How do you grip a protein surface that is greasy in one stretch and charged right beside it? Our target, a DNA-binding MarR family transcriptional regulator from Catenuloplanes, poses that problem. Its helices and loops present leucines, prolines, alanines and a phenylalanine alongside arginines and glutamates, and a binder has to cover the hydrocarbon without stranding the charges.

Here is the target: MASDRDPDVAAAVDAAADGLLTAFDDDLPQPLSASQLRAVLALESLPGGVNLRGLADRLGVVLSSASRLSDRLVAAGLLDRRQSDADRREVLVRLSPSGRRFLAEMRARRRERLARVLARMTPDDRAALRRGLEAFREAAD

And here is our starting binder, a nanobody: QVQLVESGGGLVQPGRSLRLSCAASGYTYGIIYMAWYRQAPGKQRELVASILGDVFTNYADSVKGRFTISRDNGKNTVYLQMNSLKPEDTAVYYCNVNFSSYWGQGTQVTVSS

Co-folded model of the target and the binder:
């Protein structure tokens, strides 16, 4: 019975994702390209940083693309470079302190907008949404 | 305490220019993202221009080629040079830094036909 409605659920999820992108774009524009944002978000979870090959692997791009991305992001102040303590020939890229602050503020603004939408939902619907999203993330692994 | 002070607005005829300034203070760490937004009566606030690290600029389609965002190195000041102004540019202009939820008073720009 539930499987008979998988296309309807997928369409609903797709529509919700589109609505979120549209509802928040005017207040919180993304100043970065999609690839630049993915790089910054990948490094957010890696506080010690990663070498360029590691960044390239995480982004699914060739080394030269990762290098150009990191150069632009370092120039913008979002990333910095450090020589590895373990291997002085190795250069690591990581989020700068200013970059971490930038992301934290961006996320806080986005969550404030989400909170306003969630406040219009019933508590039961919010709980159902949370359960659905948790299950979705687990299944996508 | 963070403060944002916008200035440089005024009443001008179509085709004229204005230069807006925004001074940001109260930050203890680097400001890497600065932006101008505008809000016309009865409309939502919209992005006009942004600058990230003096490297990446972005403009709304309606202002490309007419407006230029810039910042002063060593100062927490962002500028908006507005050329060839149109009545549609009439709005209160606000600056924002690092996507902060704090907004100043803004500066009124009126382009009168």
């Amino acid at each position: 019975m539930a499987s008979d409605r998988d296309p309807d659920v997928a369409a609903a999820v797709d529509a919700a994702a589109d609505g979120l992108l549209t509802a928040f774009d005017d207040d919180l524009p993304q100043p970065l390209s999609a690839s630049q944002l993915r790089a910054v978000l990948a490094l957010e979870s890696l506080p010690g940083g990663v070498n360029l090959r590691g960044l390239a692997d995480r982004l699914g791009v060739v080394l030269s693309s990762a290098s150009r991305l990191s150069d632009r992001l370092v120039a913008a102040g979002l990333l910095d470079r450090r020589q590895s303590d373990a291997d002085r020939r190795e250069v690591l890229v990581r989020l700068s302190p200013s970059g971490r602050r930038f992301l934290a503020e961006m996320r806080a603004r986005r969550r404030e907008r989400l909170a306003r939408v969630l406040a219009r939902m019933t508590p039961d619907d919010r709980a159902a949404l949370r359960r659905g999203l948790e299950a979705f993330r687990e299944a996508a692994d | 305490q963070v403060q944002l002070v916008e200035s440089g607005g005024g009443l001008v005829q179509p085709g004229r220019s204005l230069r807006l300034s925004c001074a940001a203070s109260g930050y203890t760490y680097g400001i890497i993202y600065m932006a101008w937004y505008r809000q016309a009566p009865g409309k939502q606030r919209e992005l006009v221009a942004s600058i990230l690290g003096d490297v990446f600029t972005n403009y709304a389609d309606s202002v490309k080629g007419r407006f230029t965002i810039s910042r002063d190195n060593g100062k927490n000041t962002v500028y908006l040079q507005m050329n060839s102004l149109k009545p549609e540019d009439t709005a209160v202009y606000y600056c924002n830094v690092n996507f902060s939820s704090y907004w100043g008073q803004g500066t009124q720009v009126t382009v009168s036909s």

Residues are numbered sequentially along each chain, not by an antibody scheme, and every mutation is in the binder. All structures and outcomes come from computation, with nothing measured at the bench.

## Variant 1: Y29→R

We begin in CDR1, where Y29 lies against the target's R101. With arginine there, predicted binding is weaker, and the binder cannot be placed reliably. We have probably traded a useful aromatic contact for repulsion between positive charges.

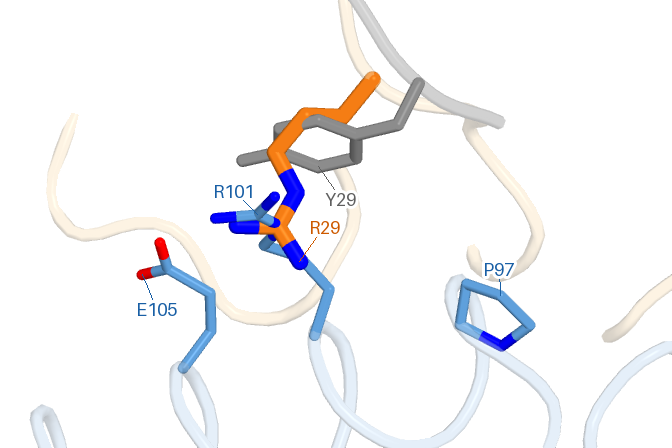
Y29→R overlaid on the earlier pose near target R101 and E105, with the old side chain gray, the new one orange and target residues blue. Only one of the repeated predictions is pictured each time, with dashes for its possible hydrogen bonds; some don't hold up in repeat predictions, and the text doesn't count them.

## Variant 2: G53→S

In CDR2, G53 just grazes the target's A75 and A76. Give it a serine side chain, and the variant underperforms the starting design in silico. No dependable pose emerges, so perhaps space is tight, or the loop needs a backbone shape that favors glycine.

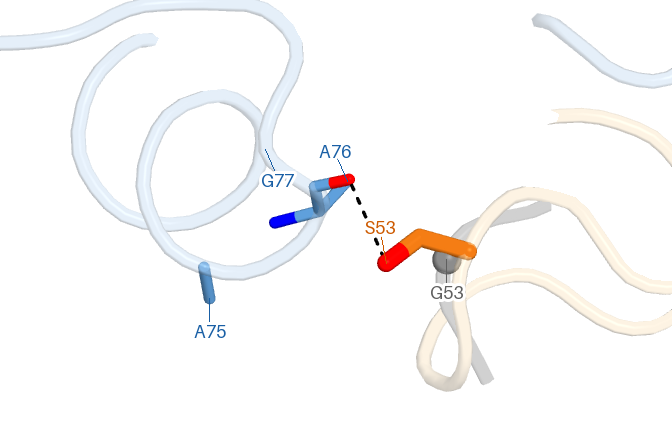
G53→S beside target A75, A76 and G77.

## Variant 3: S101→M

Next, methionine replaces S101, a CDR3 residue with no lasting target contact. Predicted binding is about the same, so we keep serine. The methionine reaches the target's E112, while the binder's I32 loses touch with target F102, and the two changes may cancel.

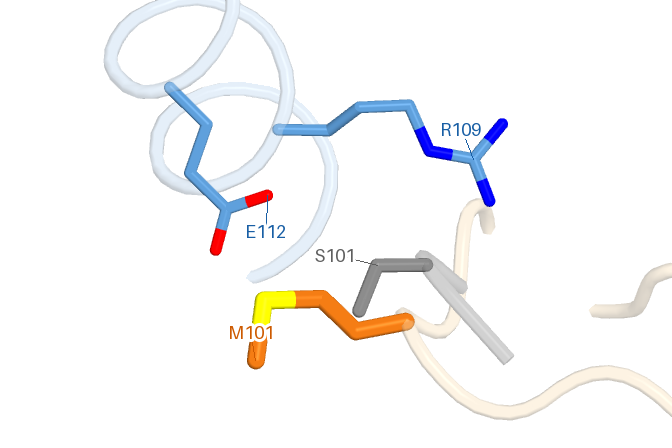
S101→M with target R109 and E112.

## Variant 4: F56→G

F56 in CDR2 rests on the target's Q36, R72 and A76. What happens if we strip it to glycine? Predicted binding weakens, and the binder's position becomes uncertain. The ring likely buries surface that glycine cannot cover.

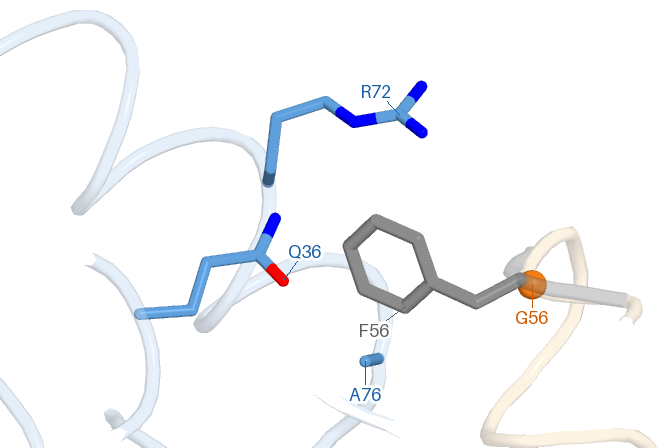
F56→G overlaid on the earlier pose, with target Q36, R72 and A76.

## Variant 5: G53→I

Back at G53, which skims target A75 and A76, we try isoleucine. This variant underperforms in silico and yields no trustworthy pose. A hydrophobic group might seem to suit two alanines, but there may be no room for it.

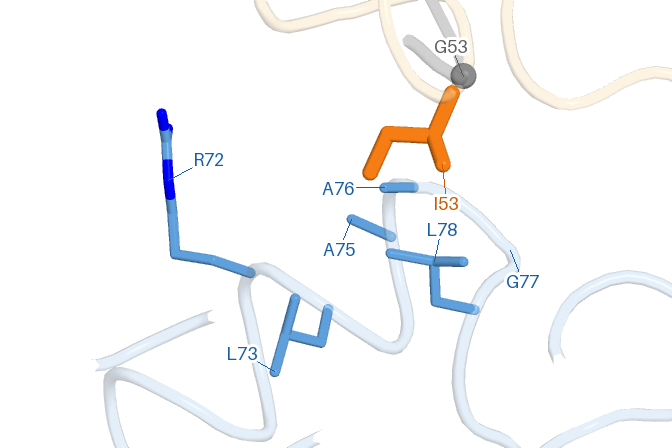
G53→I overlaid on the earlier pose, near target A75, A76 and L78.

## Variant 6: G53→F

Now phenylalanine takes the same glycine's place beside the target's two alanines. Predicted binding is again weaker, with no clear docking arrangement. Small polar, branched and aromatic side chains have all fallen short, which suggests that glycine's size or backbone freedom is what matters.

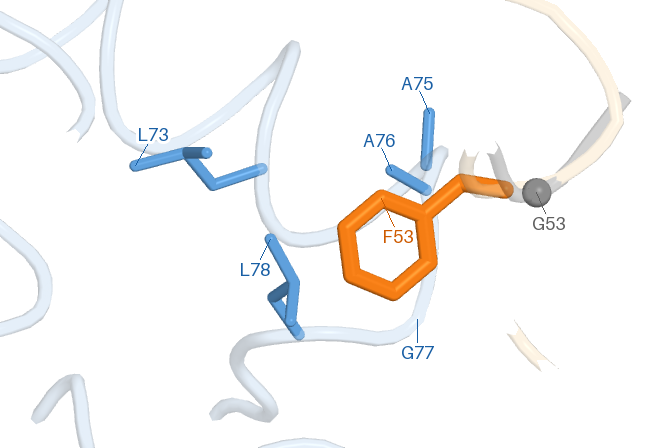
G53→F overlaid on the earlier pose, near target A75, A76, G77 and L78.

## Variant 7: I32→W

I32 in CDR1 nestles against the target's L78, S98 and F102. Enlarging it to tryptophan gives weaker predicted binding and leaves the pose in doubt. The double ring is probably too bulky for a space that isoleucine already fills.

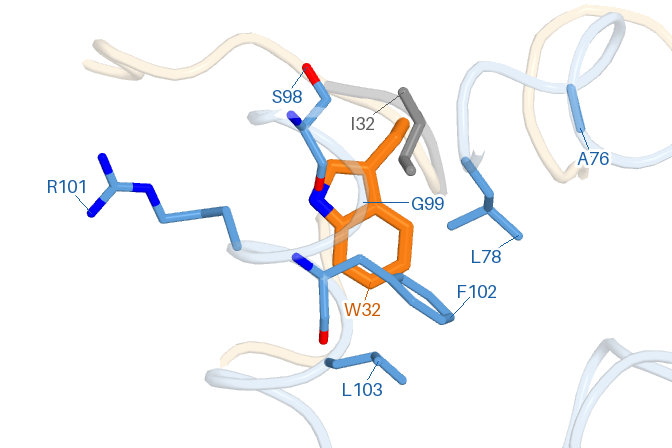
I32→W overlaid on the earlier pose, among target L78, S98 and F102.

## Variant 8: F99→R

F99 in CDR3 touches the target's L28, P29 and P31 on a loop and its F102, E105, M106 and R109 on a helix, with a backbone hydrogen bond to that arginine. The F99→R variant underperforms in silico, and no convincing complex forms. Burying a charge in this largely nonpolar spot, next to target R109, is likely costly.

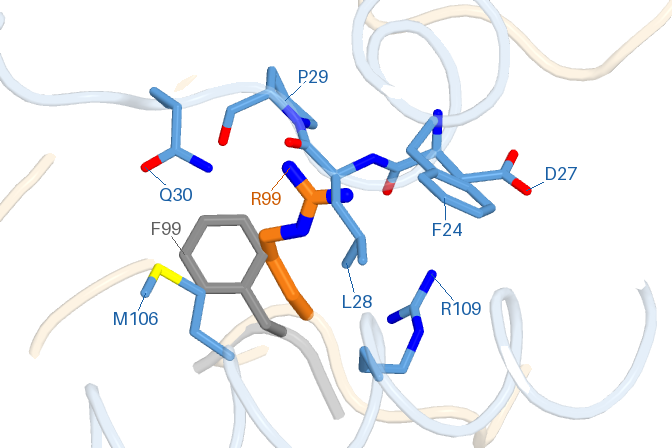
F99→R overlaid on the earlier pose, with target L28, P29, M106 and R109.

## Variant 9: G30→P

G30 in CDR1 only brushes the target's S98, and here it becomes proline. Predicted binding is stronger, making this the running best. Proline also only brushes that serine, so the contacts don't explain the gain. Its ring restricts the backbone, which may hold the loop in a useful shape.

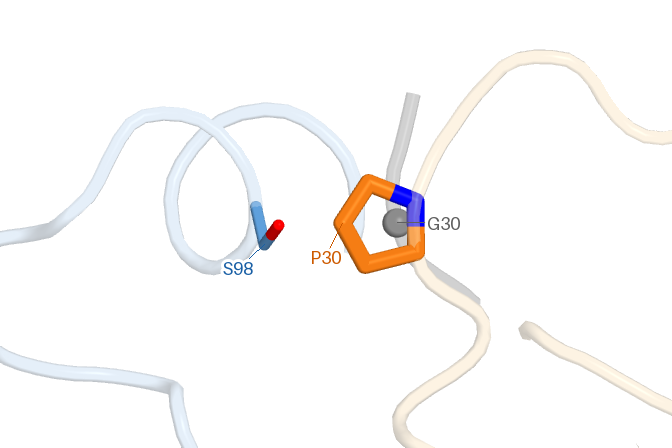
G30→P next to target S98.

## Variant 10: F99→W

Carrying P30 forward, we put tryptophan in place of F99, which now contacts target P29, F102, E105, M106 and R109. Predicted binding is far weaker, and the binder finds no reliable placement. In this arrangement of the interface, the larger ring may not fit.

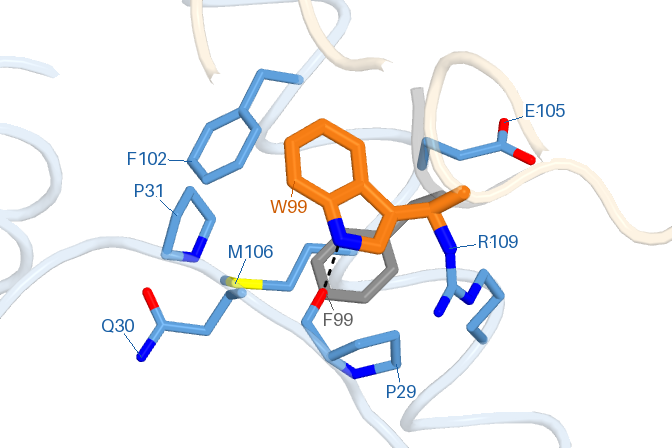
F99→W among target P29, F102, E105, M106 and R109.

## Variant 11: V55→F

V55 in CDR2 sits on the target's A75 and A76. With phenylalanine there, the variant underperforms the running best in silico, and its pose is unresolved. As with the binder's G53, the loop may lie too close to the helix to accept more bulk.

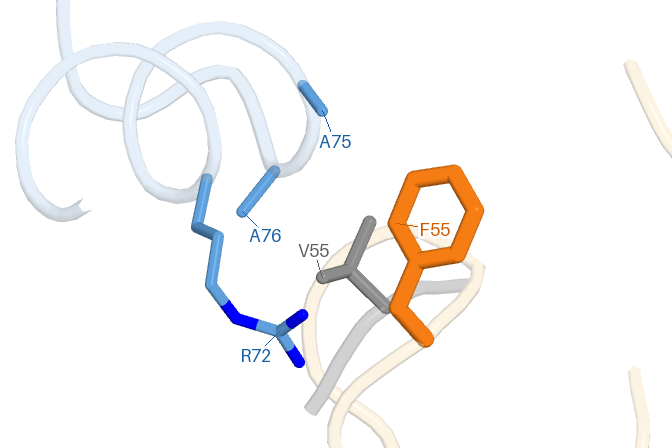
V55→F beside target R72, A75 and A76.

## Variant 12: N96→W

N96 in CDR3 makes only glancing contact with target R109. Swap in tryptophan, and the variant outperforms the running best in silico and takes its place.

W96 lies against the target's L28 and P29, and the pose shifts. The binder's Y29 gains a hydrogen bond to target E105, its F56 reaches target A75, and its N98 meets target F102. In exchange, the binder's I32, Y33 and L47 let go of target S98, F102 and P29, respectively. Covering the nonpolar loop with a broad ring plausibly helps, though the rearrangement may contribute too.

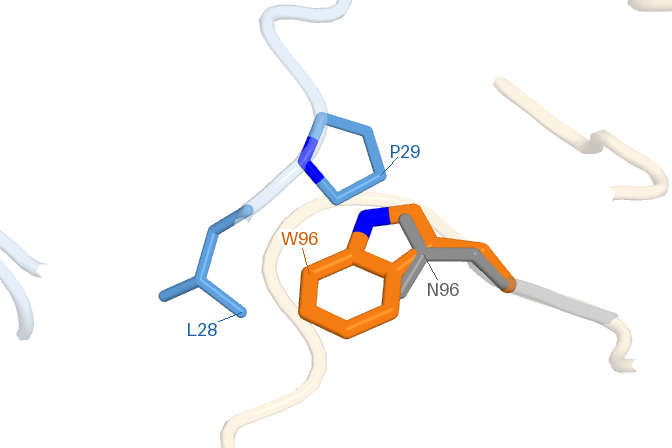
N96→W at target L28 and P29, with the old binder overlaid on the new pose.

## Variant 13: N98→L

With P30 and W96 in place, N98 in CDR3 touches target F102 and E105 and hydrogen-bonds to the glutamate. Leucine, similar in size, makes predicted binding far weaker, and no credible pose remains. It cannot donate that hydrogen bond, so it may cover the charge while offering it no partner.

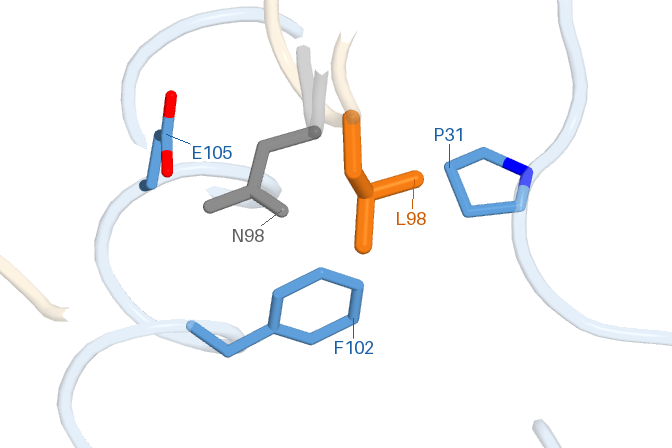
N98→L overlaid on the earlier pose, with target P31, F102 and E105.

## Variant 14: Y33→L

Y33 in CDR1 leans on the target's P31. The leucine variant underperforms in silico, so tyrosine stays.

L33 keeps that contact and adds target F102. The binder's I32 and L47 regain target S98 and P29, and its Y37 hydrogen-bonds to the backbone of target D27. Meanwhile, the binder's F56, N98 and W103 lose target A75, F102 and P29, respectively. This mixed picture gives no clear explanation, though an aromatic face may suit proline better than leucine does.

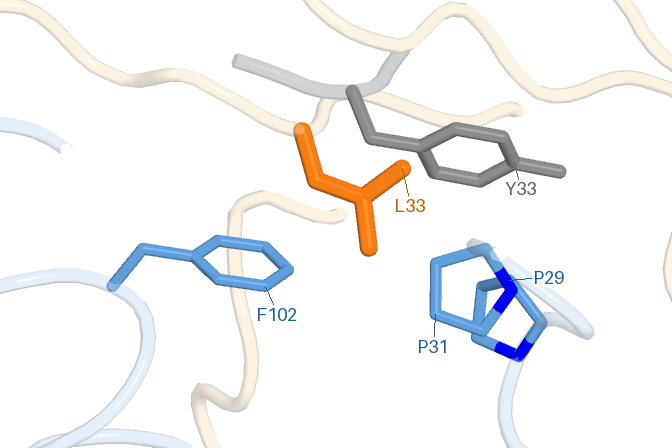
Y33→L with target P29, P31 and F102.

## Variant 15: F99→W

We return to F99→W, with the phenylalanine now touching target P31, F102, E105 and M106. This time predicted binding is stronger, and we have a new running best.

W99 keeps those contacts, adds target R109 and hydrogen-bonds to the backbone of target F102, presumably through its ring NH. The binder's S101 also gains a hydrogen bond to target E112. Notice that this sequence differs from variant 10 only by N96→W. The shift in pose that came with W96 probably makes room for the larger ring.

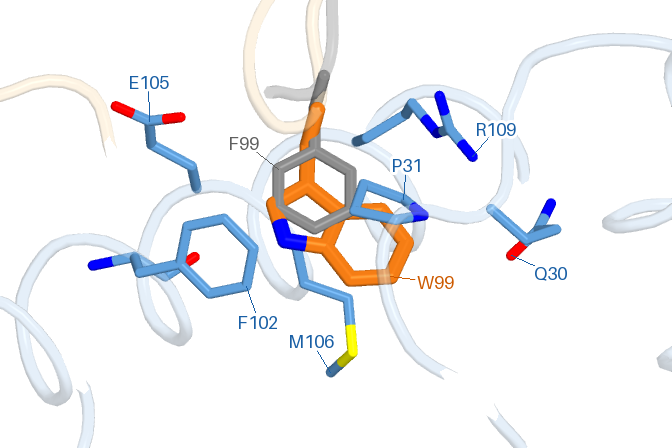
F99→W among target P31, F102, E105, M106 and R109.

## Variant 16: S101→I

S101 in CDR3, now hydrogen-bonded to target E112, becomes isoleucine. The variant roughly ties the running best in silico, and serine is retained. Isoleucine lies against target R109 and E112, so contact with their carbon chains may offset the lost hydrogen bond.

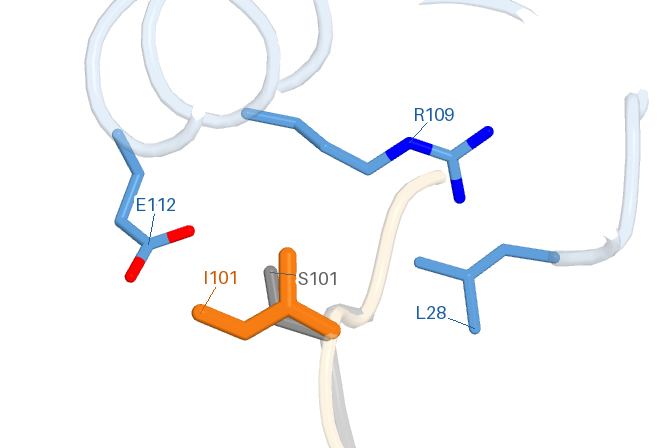
S101→I with target L28, R109 and E112.

## What the predictions favor

The best design overall carries G30→P, N96→W and F99→W: QVQLVESGGGLVQPGRSLRLSCAASGYTYPIIYMAWYRQAPGKQRELVASILGDVFTNYADSVKGRFTISRDNGKNTVYLQMNSLKPEDTAVYYCWVNWSSYWGQGTQVTVSS

Its predicted binding is far stronger than the starting design's, although confidence in the modelled interface is only moderate.

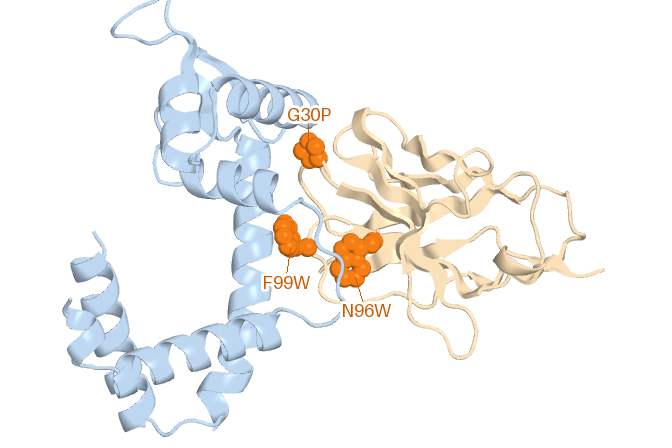
The whole final complex, with the target pale blue, the binder pale orange and the side chains from G30→P, N96→W and F99→W as orange spheres.

So what does this target want? Over its nonpolar surface, the predictions favor aromatic rings. The binder's W96 and framework W103 cover target L28 and P29, its Y33 and W99 meet target P31 and F102, and its F56 lies on target R72, A75 and A76. Tryptophan at binder position 99 is favored only with W96 present, so those two should travel together.

At the target's glutamates, the predictions favor hydrogen-bonding partners. The binder's Y27, Y29 and N98 serve target E105, and its S101 and Y102 serve target E112, though position 101 also tolerates hydrophobic side chains.

Elsewhere in the binder's loops, they favor proline at 30, isoleucine at 32, glycine at 53 and valine at 55. They argue against extra bulk at 32, 53 or 55, arginine at 29 or 99, losing the ring at 33 or 56, and especially trading the polar N98 for leucine.